The target is a response regulatory domain-containing protein from Chloroflexota.

Target sequence: MMTKTVQALIIDDDAYNVYVMERFLDKENISYVTIGDTSNLEDELDRCEQIDLVLLDLEMPHKDGYEVIDILKERYGDSVPIVACTVHTAEINRARKIGFSGFIAKPLDMDRFSDQISRILSGEEIWEAR

Starting minibinder sequence: QLIFAGSEELLEALKQIFRDLGKPESEVEAVERFQEENAGKIFPSVEDAFALFRRQNPDFSDSQMAVIQVHLHDIAEAQAQ

Here is the predicted structure of the unmutated complex.
């Protein structure tokens, strides 16, 4: 019997931020797929298989996270939590109105991340500006 | 508590990551200098070591500092084993 691994989709164009997120997910034994360039987002999403959560940065130079959210909701509906992960914590109220499932401030906190992710995967919405 | 004992294995891994990210050697040099200067020092926490590194390297961006923070936690983790 094959144990199913949780898989996250990381959407963030900053290589340092991606590295840090990948390390945090590694510590949680969560696999991941990373999209750093949203120029061909829908083609990249077509290549993604089973995604259990999305971690989306709101600040990207070509297509910001608010433009991306509509594409993600059309593809995944309400079954996959779409969580904003950003340094722009003033955006929390806008992110809530637009339809994100949660909000985690950067820099990520190693002491809190395990709990945050566990709660998200259990269906809880996390709205934490710090 | 963190007794700072830089790990050659962890430093080589970090160097590879900076090379893969296409970043200047100055980032590697800053980490090497920090590890050399603080070898054997006792920090109350990883956060105290991180704060010192940030003070010594004010030109690092927030995202670069996040990588350094992960590295310092990796050192602390290896030490606890």
């Amino acid at each position: 019997m094959m144990t199913k691994t949780v898989q996250a989709l990381i959407i963030d164009d900053d290589a340092y931020n991606v590295y840090v997120m990948e390390r945090f997910l590694d510590k949680e034994n969560i696999s991941y797929v990373t999209i750093g360039d949203t120029s061909n987002l829908e083609d990249e999403l077509d290549r993604c298989e089973q995604i259990d959560l999305v971690l989306l940065d709101l600040e990207m130079p070509h297509k910001d996270g608010y433009e991306v959210i509509d594409i993600l909701k059309e593809r995944y509906g309400d079954s996959v939590p779409i969580v904003a992960c950003t340094v722009h914590t003033a955006e929390i109220n806008r992110a809530r109105k637009i339809g994100f499932s949660g909000f985690i401030a950067k820099p990520l906190d190693m002491d809190r991340f395990s709990d945050q992710i566990s709660r998200i995967l259990s269906g809880e919405e996390i709205w934490e500006a710090r | 508590q963190l007794i700072f004992a830089g790990s050659e294995e962890l430093l080589e891994a970090l160097k590879q990551i900076f090379r893969d990210l296409g970043k200047p050697e100055s980032e590697v040099e800053a980490v090497e200098r920090f590890q050399e200067e603080n070898a054997g020092k006792i920090f109350p926490s990883v956060e105290d070591a991180f704060a010192l590194f940030r003070r010594q390297n004010p030109d690092f961006s927030d995202s670069q500092m996040a990588v350094i923070q992960v590295h310092l936690h990796d050192i602390a983790e290896a030490q606890a084993q």

Every structure and effect on binding described here is computed rather than measured.

## Variant 1

Problem: Binder Leu21 packs against target Ala15 and Tyr16, while binder Ala66 grazes target Val20. Is predicted binding increased, decreased or unchanged by L21I+A66S?

Solution: Essentially unchanged, so the parent sequence stays. Ile21, a similar hydrophobe, keeps both contacts, and Ser66 sits closer against Val20.

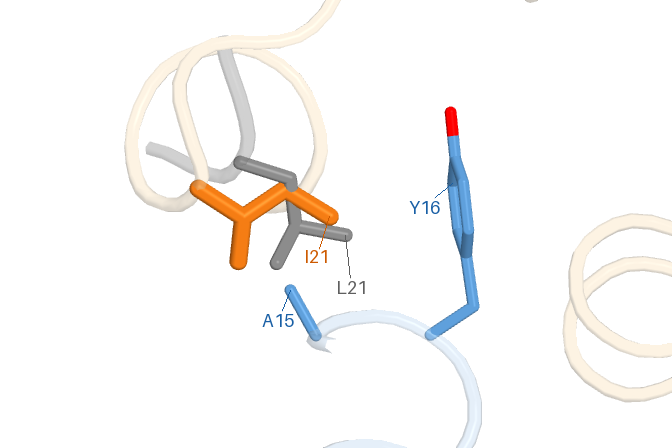
L21I beside target Ala15 and Tyr16, with the old side chain gray, the new one orange and target residues blue. The close-ups each come from a single predicted structure, whose polar contacts are dashed; the description keeps to bonds found in a majority of the models.

## Variant 2

Problem: Binder Ser63, in helix 4, lightly touches target Asp14, Tyr16 and Asn17. Is a colleague right that S63W weakens predicted binding?

Solution: Yes, and it is discarded. No reliable pose emerges, perhaps because a rigid indole cannot fit there.

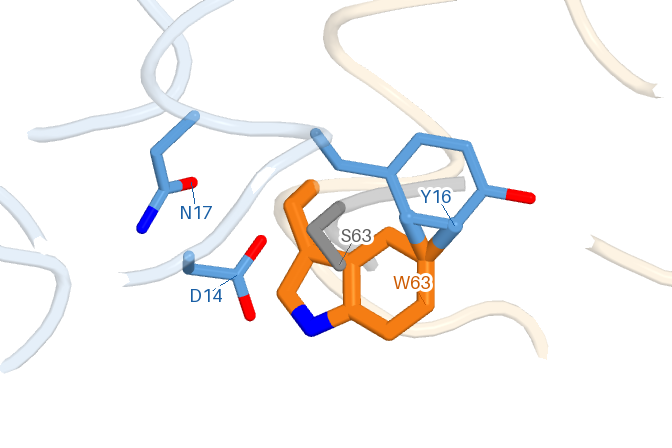
S63W beside target Asp14, Tyr16 and Asn17.

## Variant 3

Problem: Binder Lys23 rests on target Tyr16, Ala66 grazes target Val20, and Glu77 forms a salt bridge with target Lys27. If we introduce K23L+A66L+E77P, does predicted binding go down?

Solution: Yes, it drops, and the pose is uncertain. Proline removes a charge and may distort helix 4, but the other mutations could share responsibility. We keep the parent sequence.

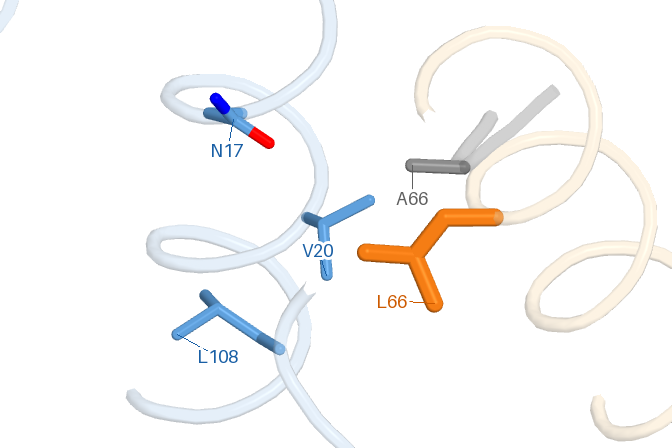
A66L beside target Asn17, Val20 and Leu108.

## Variant 4

Problem: Binder Leu14 has no steady contact, Ile17 packs against target Tyr19, and Gln69 brushes target Leu108. How would you summarise the predicted consequence of L14Q+I17V+Q69Y?

Solution: Binding is about the same, so none is kept. Val17 still meets Tyr19, while Tyr69 packs against target Phe24 and Met110 and hydrogen-bonds to the latter's backbone. Binder Glu47 now approaches target Asp109 and Asp111, and repulsion may cancel those gains.

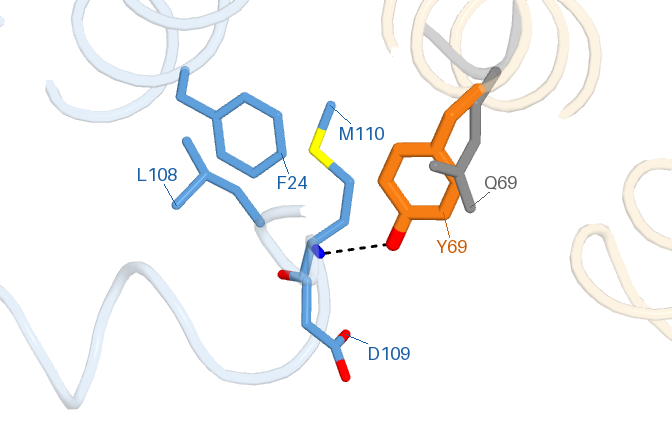
Q69Y beside target Phe24, Leu108, Asp109 and Met110.

## Variant 5

Problem: Binder Leu21 covers target Ala15 and Tyr16, and Ser63 skims target Asp14, Tyr16 and Asn17. Does L21M+S63F reduce predicted affinity?

Solution: Yes, and the variant, which lacks a dependable pose, is dropped. The earlier tryptophan result makes the ring at 63 the likelier cause.

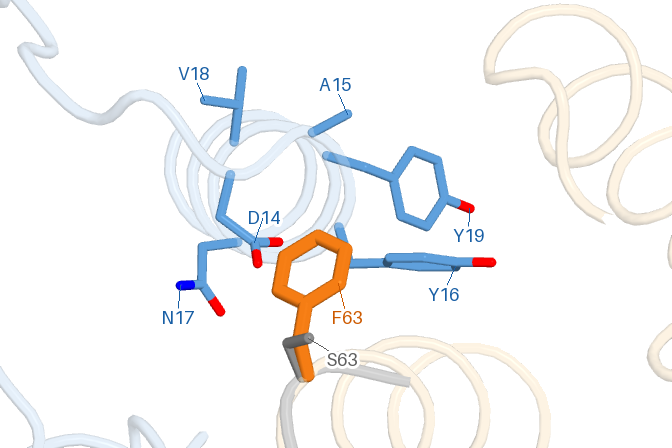
S63F overlaid on the parent's pose, beside target residues Asp14 through Tyr19.

## Variant 6

Problem: Binder Glu27 hydrogen-bonds to target Tyr16, and His73 packs against target Met110. Is the predicted effect of E27D+H73F positive, negative or null?

Solution: Negative, so the parent sequence stands. Phe73 retains Met110, but Asp27 loses the hydrogen bond. Its shorter reach may explain the decline, though neither mutation is tested alone.

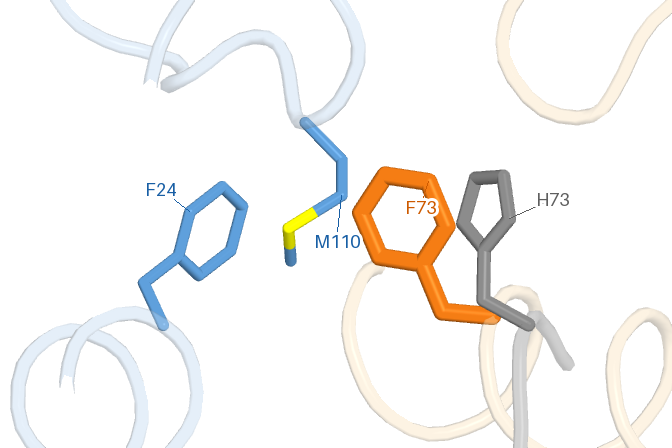
H73F beside target Phe24 and Met110.

## Variant 7

Problem: Binder Leu21 contacts target Ala15 and Tyr16, and His73 contacts target Met110. Classify predicted binding with L21Y+H73R as increased, decreased or unchanged.

Solution: Roughly unchanged, and neither is retained. Tyr21 keeps only Ala15, and Arg73 just brushes target Leu108. Binder Phe18 loses Tyr16 and Glu77 loses its salt bridge, but new packing of binder Ala13 on target Tyr19 and binder Ile17 on Tyr16 may compensate.

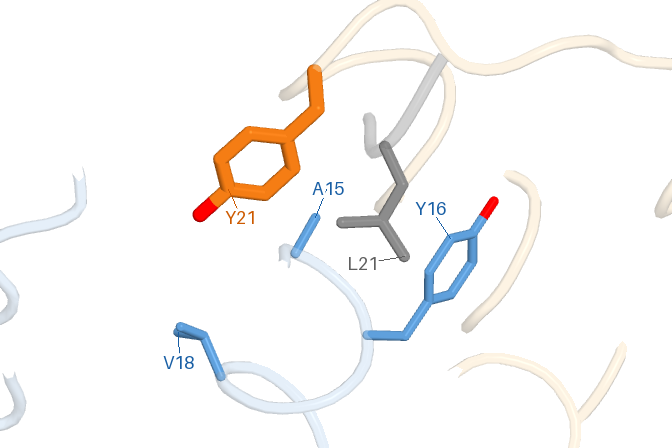
L21Y beside target Ala15, Tyr16 and Val18.

## Variant 8

Problem: Binder Phe18 and Val67 lie against target Tyr16, Val67 also meets target Tyr19, and Glu77 pairs with target Lys27. A colleague expects poorer binding from F18I+V67L+E77R. Do you agree?

Solution: The prediction agrees, and the variant is rejected. Its pose is unreliable, but reshaped packing around Tyr16 and a positive charge facing Lys27 are both plausible causes.

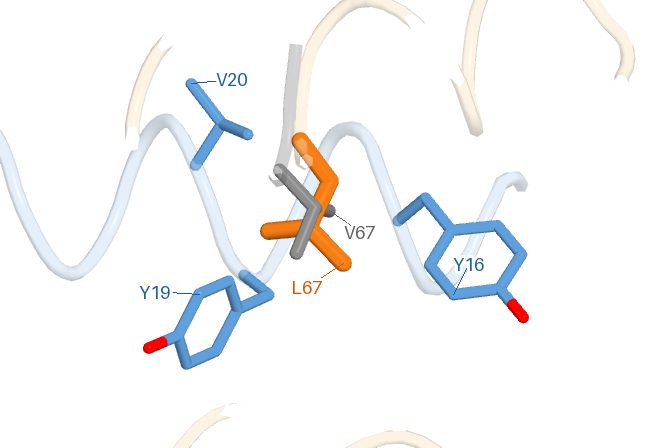
V67L beside target Tyr16, Tyr19 and Val20.

## Variant 9

Problem: Binder Glu27 hydrogen-bonds to target Tyr16, and Val67 nestles against that ring and target Tyr19. Does predicted binding fall with E27K+V67I?

Solution: Yes, with no convincing pose, so we keep the parent sequence. Lysine cannot accept a hydrogen bond, and isoleucine's extra carbon may crowd the tyrosines.

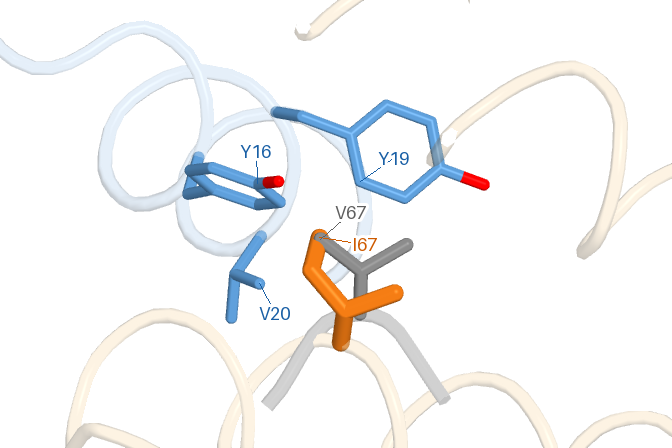
V67I beside target Tyr16, Tyr19 and Val20.

## Variant 10

Problem: Binder Ser63 skims target Asp14, Tyr16 and Asn17, and Ala66 grazes target Val20. Summarise the predicted consequence of S63R+A66G.

Solution: Binding is comparable, and neither is adopted. Arg63 packs against Tyr16 and forms a salt bridge with Asp14, so a long, flexible chain can fit here. Binder Gln69 gains hydrogen bonds to the target backbone. Glycine's poor helix propensity, or binder Glu47 nearing target Asp111, may offset these gains.

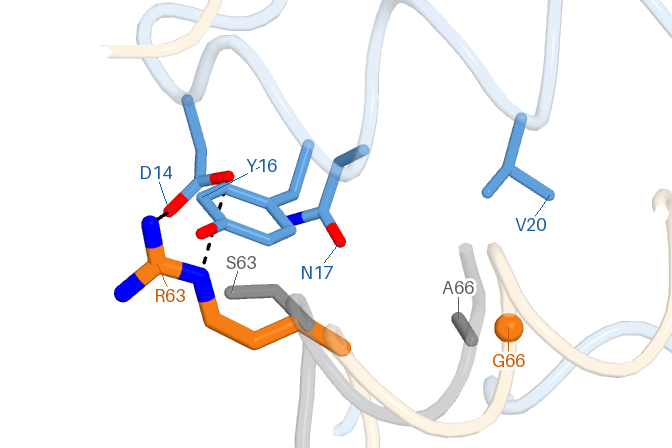
S63R+A66G beside target Asp14, Tyr16, Asn17 and Val20.

## Variant 11

Problem: Binder Leu21 meets target Ala15 and Tyr16, Ala66 grazes target Val20, and Pro24, in a loop, has no steady contact. Does L21I+P24D+A66S lower predicted affinity?

Solution: No, it raises it, and this becomes the parent sequence. Ile21 and Ser66 pack as in variant 1, which points to P24D as the difference. Asp24 makes no steady contact either, but might stabilize the start of helix 2.

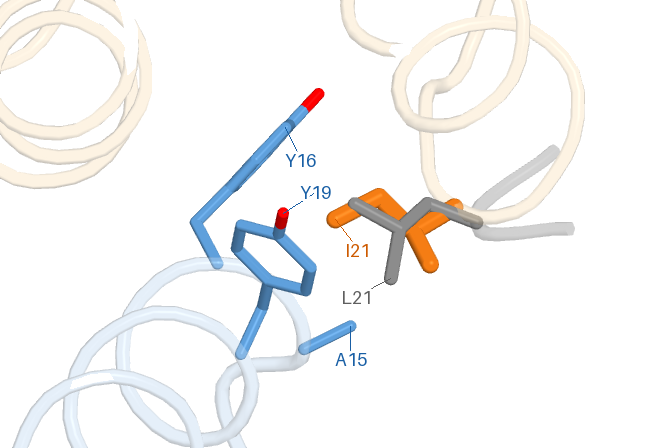
L21I beside target Ala15, Tyr16 and Tyr19.

## Variant 12

Problem: Binder Ile21 touches target Ala15 and Tyr16, His73 touches target Met110, and Ala49 has no regular partner. Is the predicted effect of I21R+A49L+H73D positive, negative or null?

Solution: About null, so none carries forward. Arg21 keeps only Ala15, while Leu49 and Asp73 make no lasting contact. Positions 21 and 73 again seem tolerant.

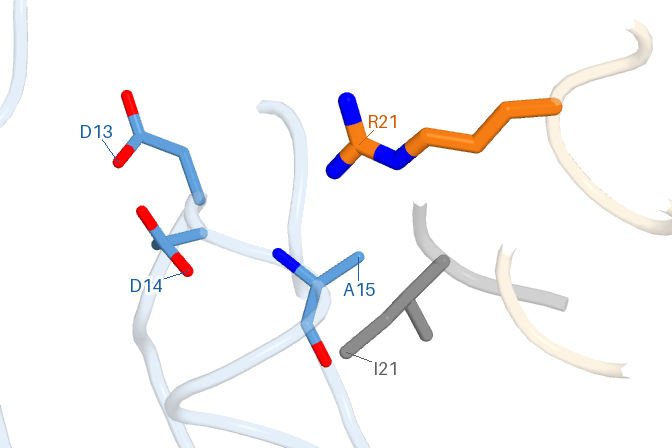
I21R, with the old binder laid onto the new pose, beside target Asp13, Asp14 and Ala15.

## Variant 13

Problem: Binder Gln35, in helix 2, and Ala39, in the following loop, make no steady target contact. Does Q35N+A39V increase predicted binding, decrease it or leave it unchanged?

Solution: It increases it, and both join the parent sequence. Neither new residue engages the target, so contacts do not explain the gain.

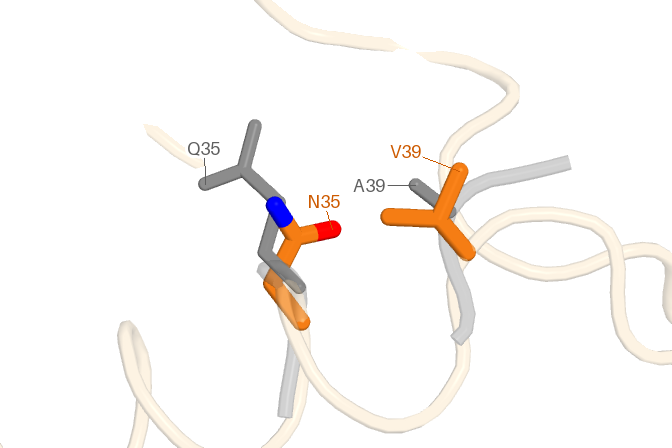
Q35N+A39V, with no target residue close enough to draw.

## Variant 14

Problem: Binder Ile17 packs against target Tyr19, Ser66 brushes target Asn17 and Val20, and Gln69 brushes target Pro107. Is a colleague right to expect weaker binding from I17Y+S66V+Q69W?

Solution: Yes, predicted binding is far weaker, and the variant is discarded. No trustworthy pose remains; enlarging all three side chains may overcrowd the interface.

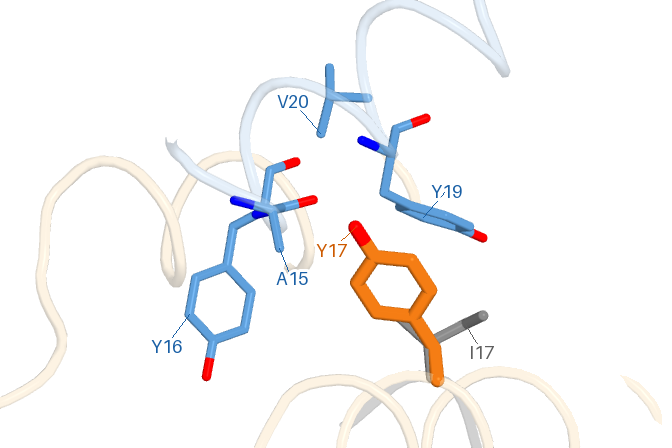
I17Y overlaid on the parent's pose, beside target Ala15, Tyr16, Tyr19 and Val20.

## Variant 15

Problem: Binder Phe50, in helix 3, has no steady target contact. If we introduce F50H, does predicted binding go down?

Solution: No, it holds about steady, and the mutation is not kept. His50 also stays off the target, and new packing between binder Ile21 and target Tyr19 brings no clear benefit.

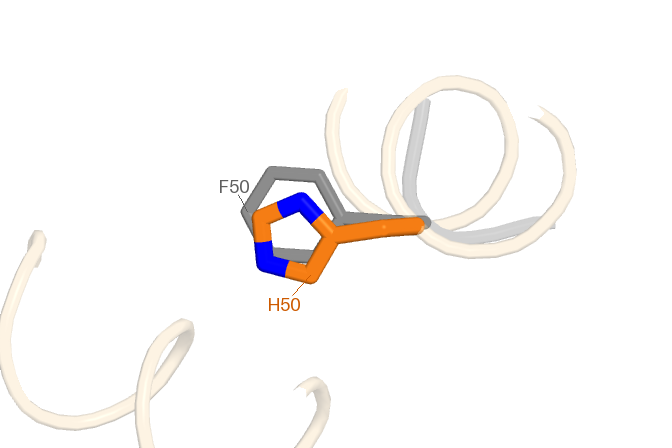
F50H, with no target residue close enough to draw.

## Variant 16

Problem: Binder Phe18 and Gln64 both pack against target Tyr16. What is the predicted consequence of F18W+Q64H?

Solution: Greatly reduced binding and an uncertain pose, so the parent sequence stays. A larger ring at 18 and a stiffer residue at 64 may leave Tyr16 too little room.

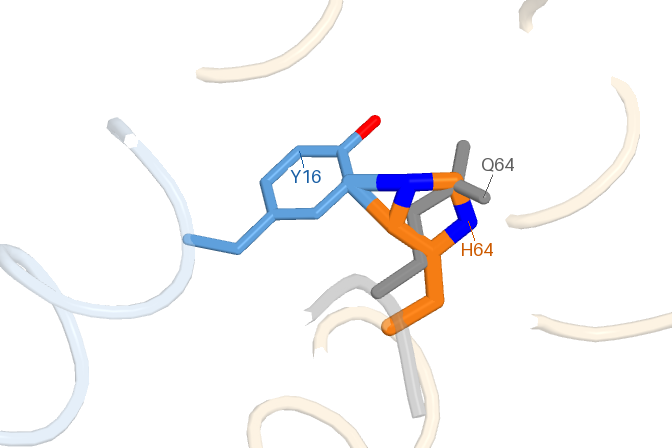
Q64H beside target Tyr16.

## Variant 17

Problem: Binder Ser63 now hydrogen-bonds to target Asp14, Val67 packs against target Tyr16 and Tyr19, and His71 has no steady partner. Does S63Y+V67T+H71Y reduce predicted affinity?

Solution: Yes, sharply, and it is rejected. Without a reliable pose, the suspects are another ring at 63 and a polar hydroxyl in the hydrophobic contact at 67.

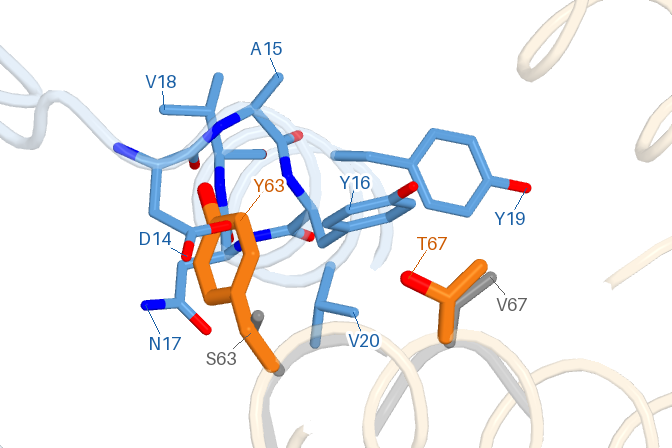
S63Y+V67T overlaid on the parent's pose, beside target residues Asp14 through Val20.

## Variant 18

Problem: Binder Val31, in helix 2, makes no steady target contact. Is the predicted effect of V31I positive, negative or null?

Solution: Positive, and it is kept. Ile31 stays off the target, but binder Gln64 replaces Glu27 as the hydrogen-bond partner of target Tyr16, while binder Asp74 loses its salt bridge with target Lys27. The extra carbon may adjust packing between the binder's helices.

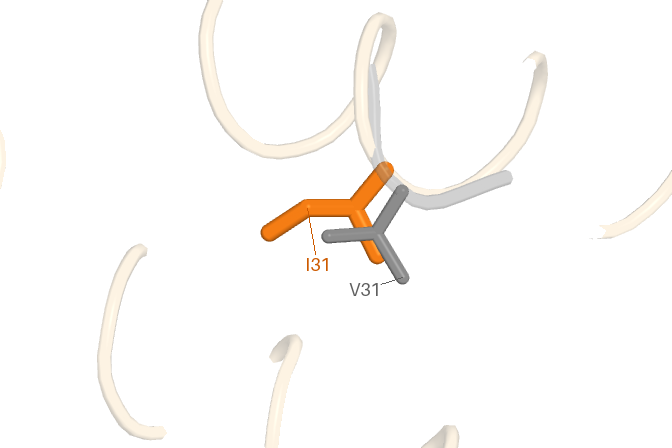
V31I, with no target residue close enough to draw.

## What the target wants

The best design carries L21I+P24D+V31I+Q35N+A39V+A66S. It is predicted to bind far better than the start, with a confidently modelled interface.

Final sequence: QLIFAGSEELLEALKQIFRDIGKDESEVEAIERFNEENVGKIFPSVEDAFALFRRQNPDFSDSQMSVIQVHLHDIAEAQAQ

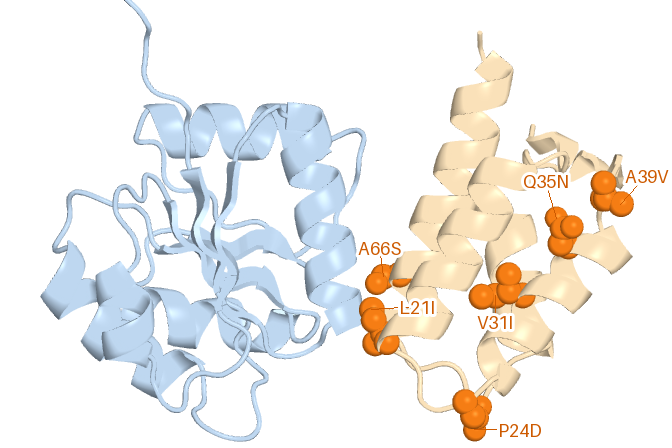
The final complex, with the target pale blue, the binder pale orange and side chains that differ from the start as orange spheres.

The predictions favor a snug, largely hydrophobic surface against target Ala15, Tyr16, Tyr19 and Val20, supplied by binder Ile17, Phe18, Ile21, Val67 and Val70. Target Met110 adds packing for binder Val70 and His73, though positions 21 and 73 tolerate varied chemistry. Polar partners complete the fit: binder Ser63 for target Asp14, Gln64 for target Tyr16, and acidic Asp74 and Glu77 for target Arg23 and Lys27.

The predictions disfavor aromatic rings at binder position 63. Every variant altering binder Phe18, Glu27, Val67 or Glu77 also fares worse, though always alongside other mutations. Extra contacts alone bring no assured gain: the modelled improvements come from keeping this interface while making modest changes behind it, at binder positions 24, 31, and 35 with 39.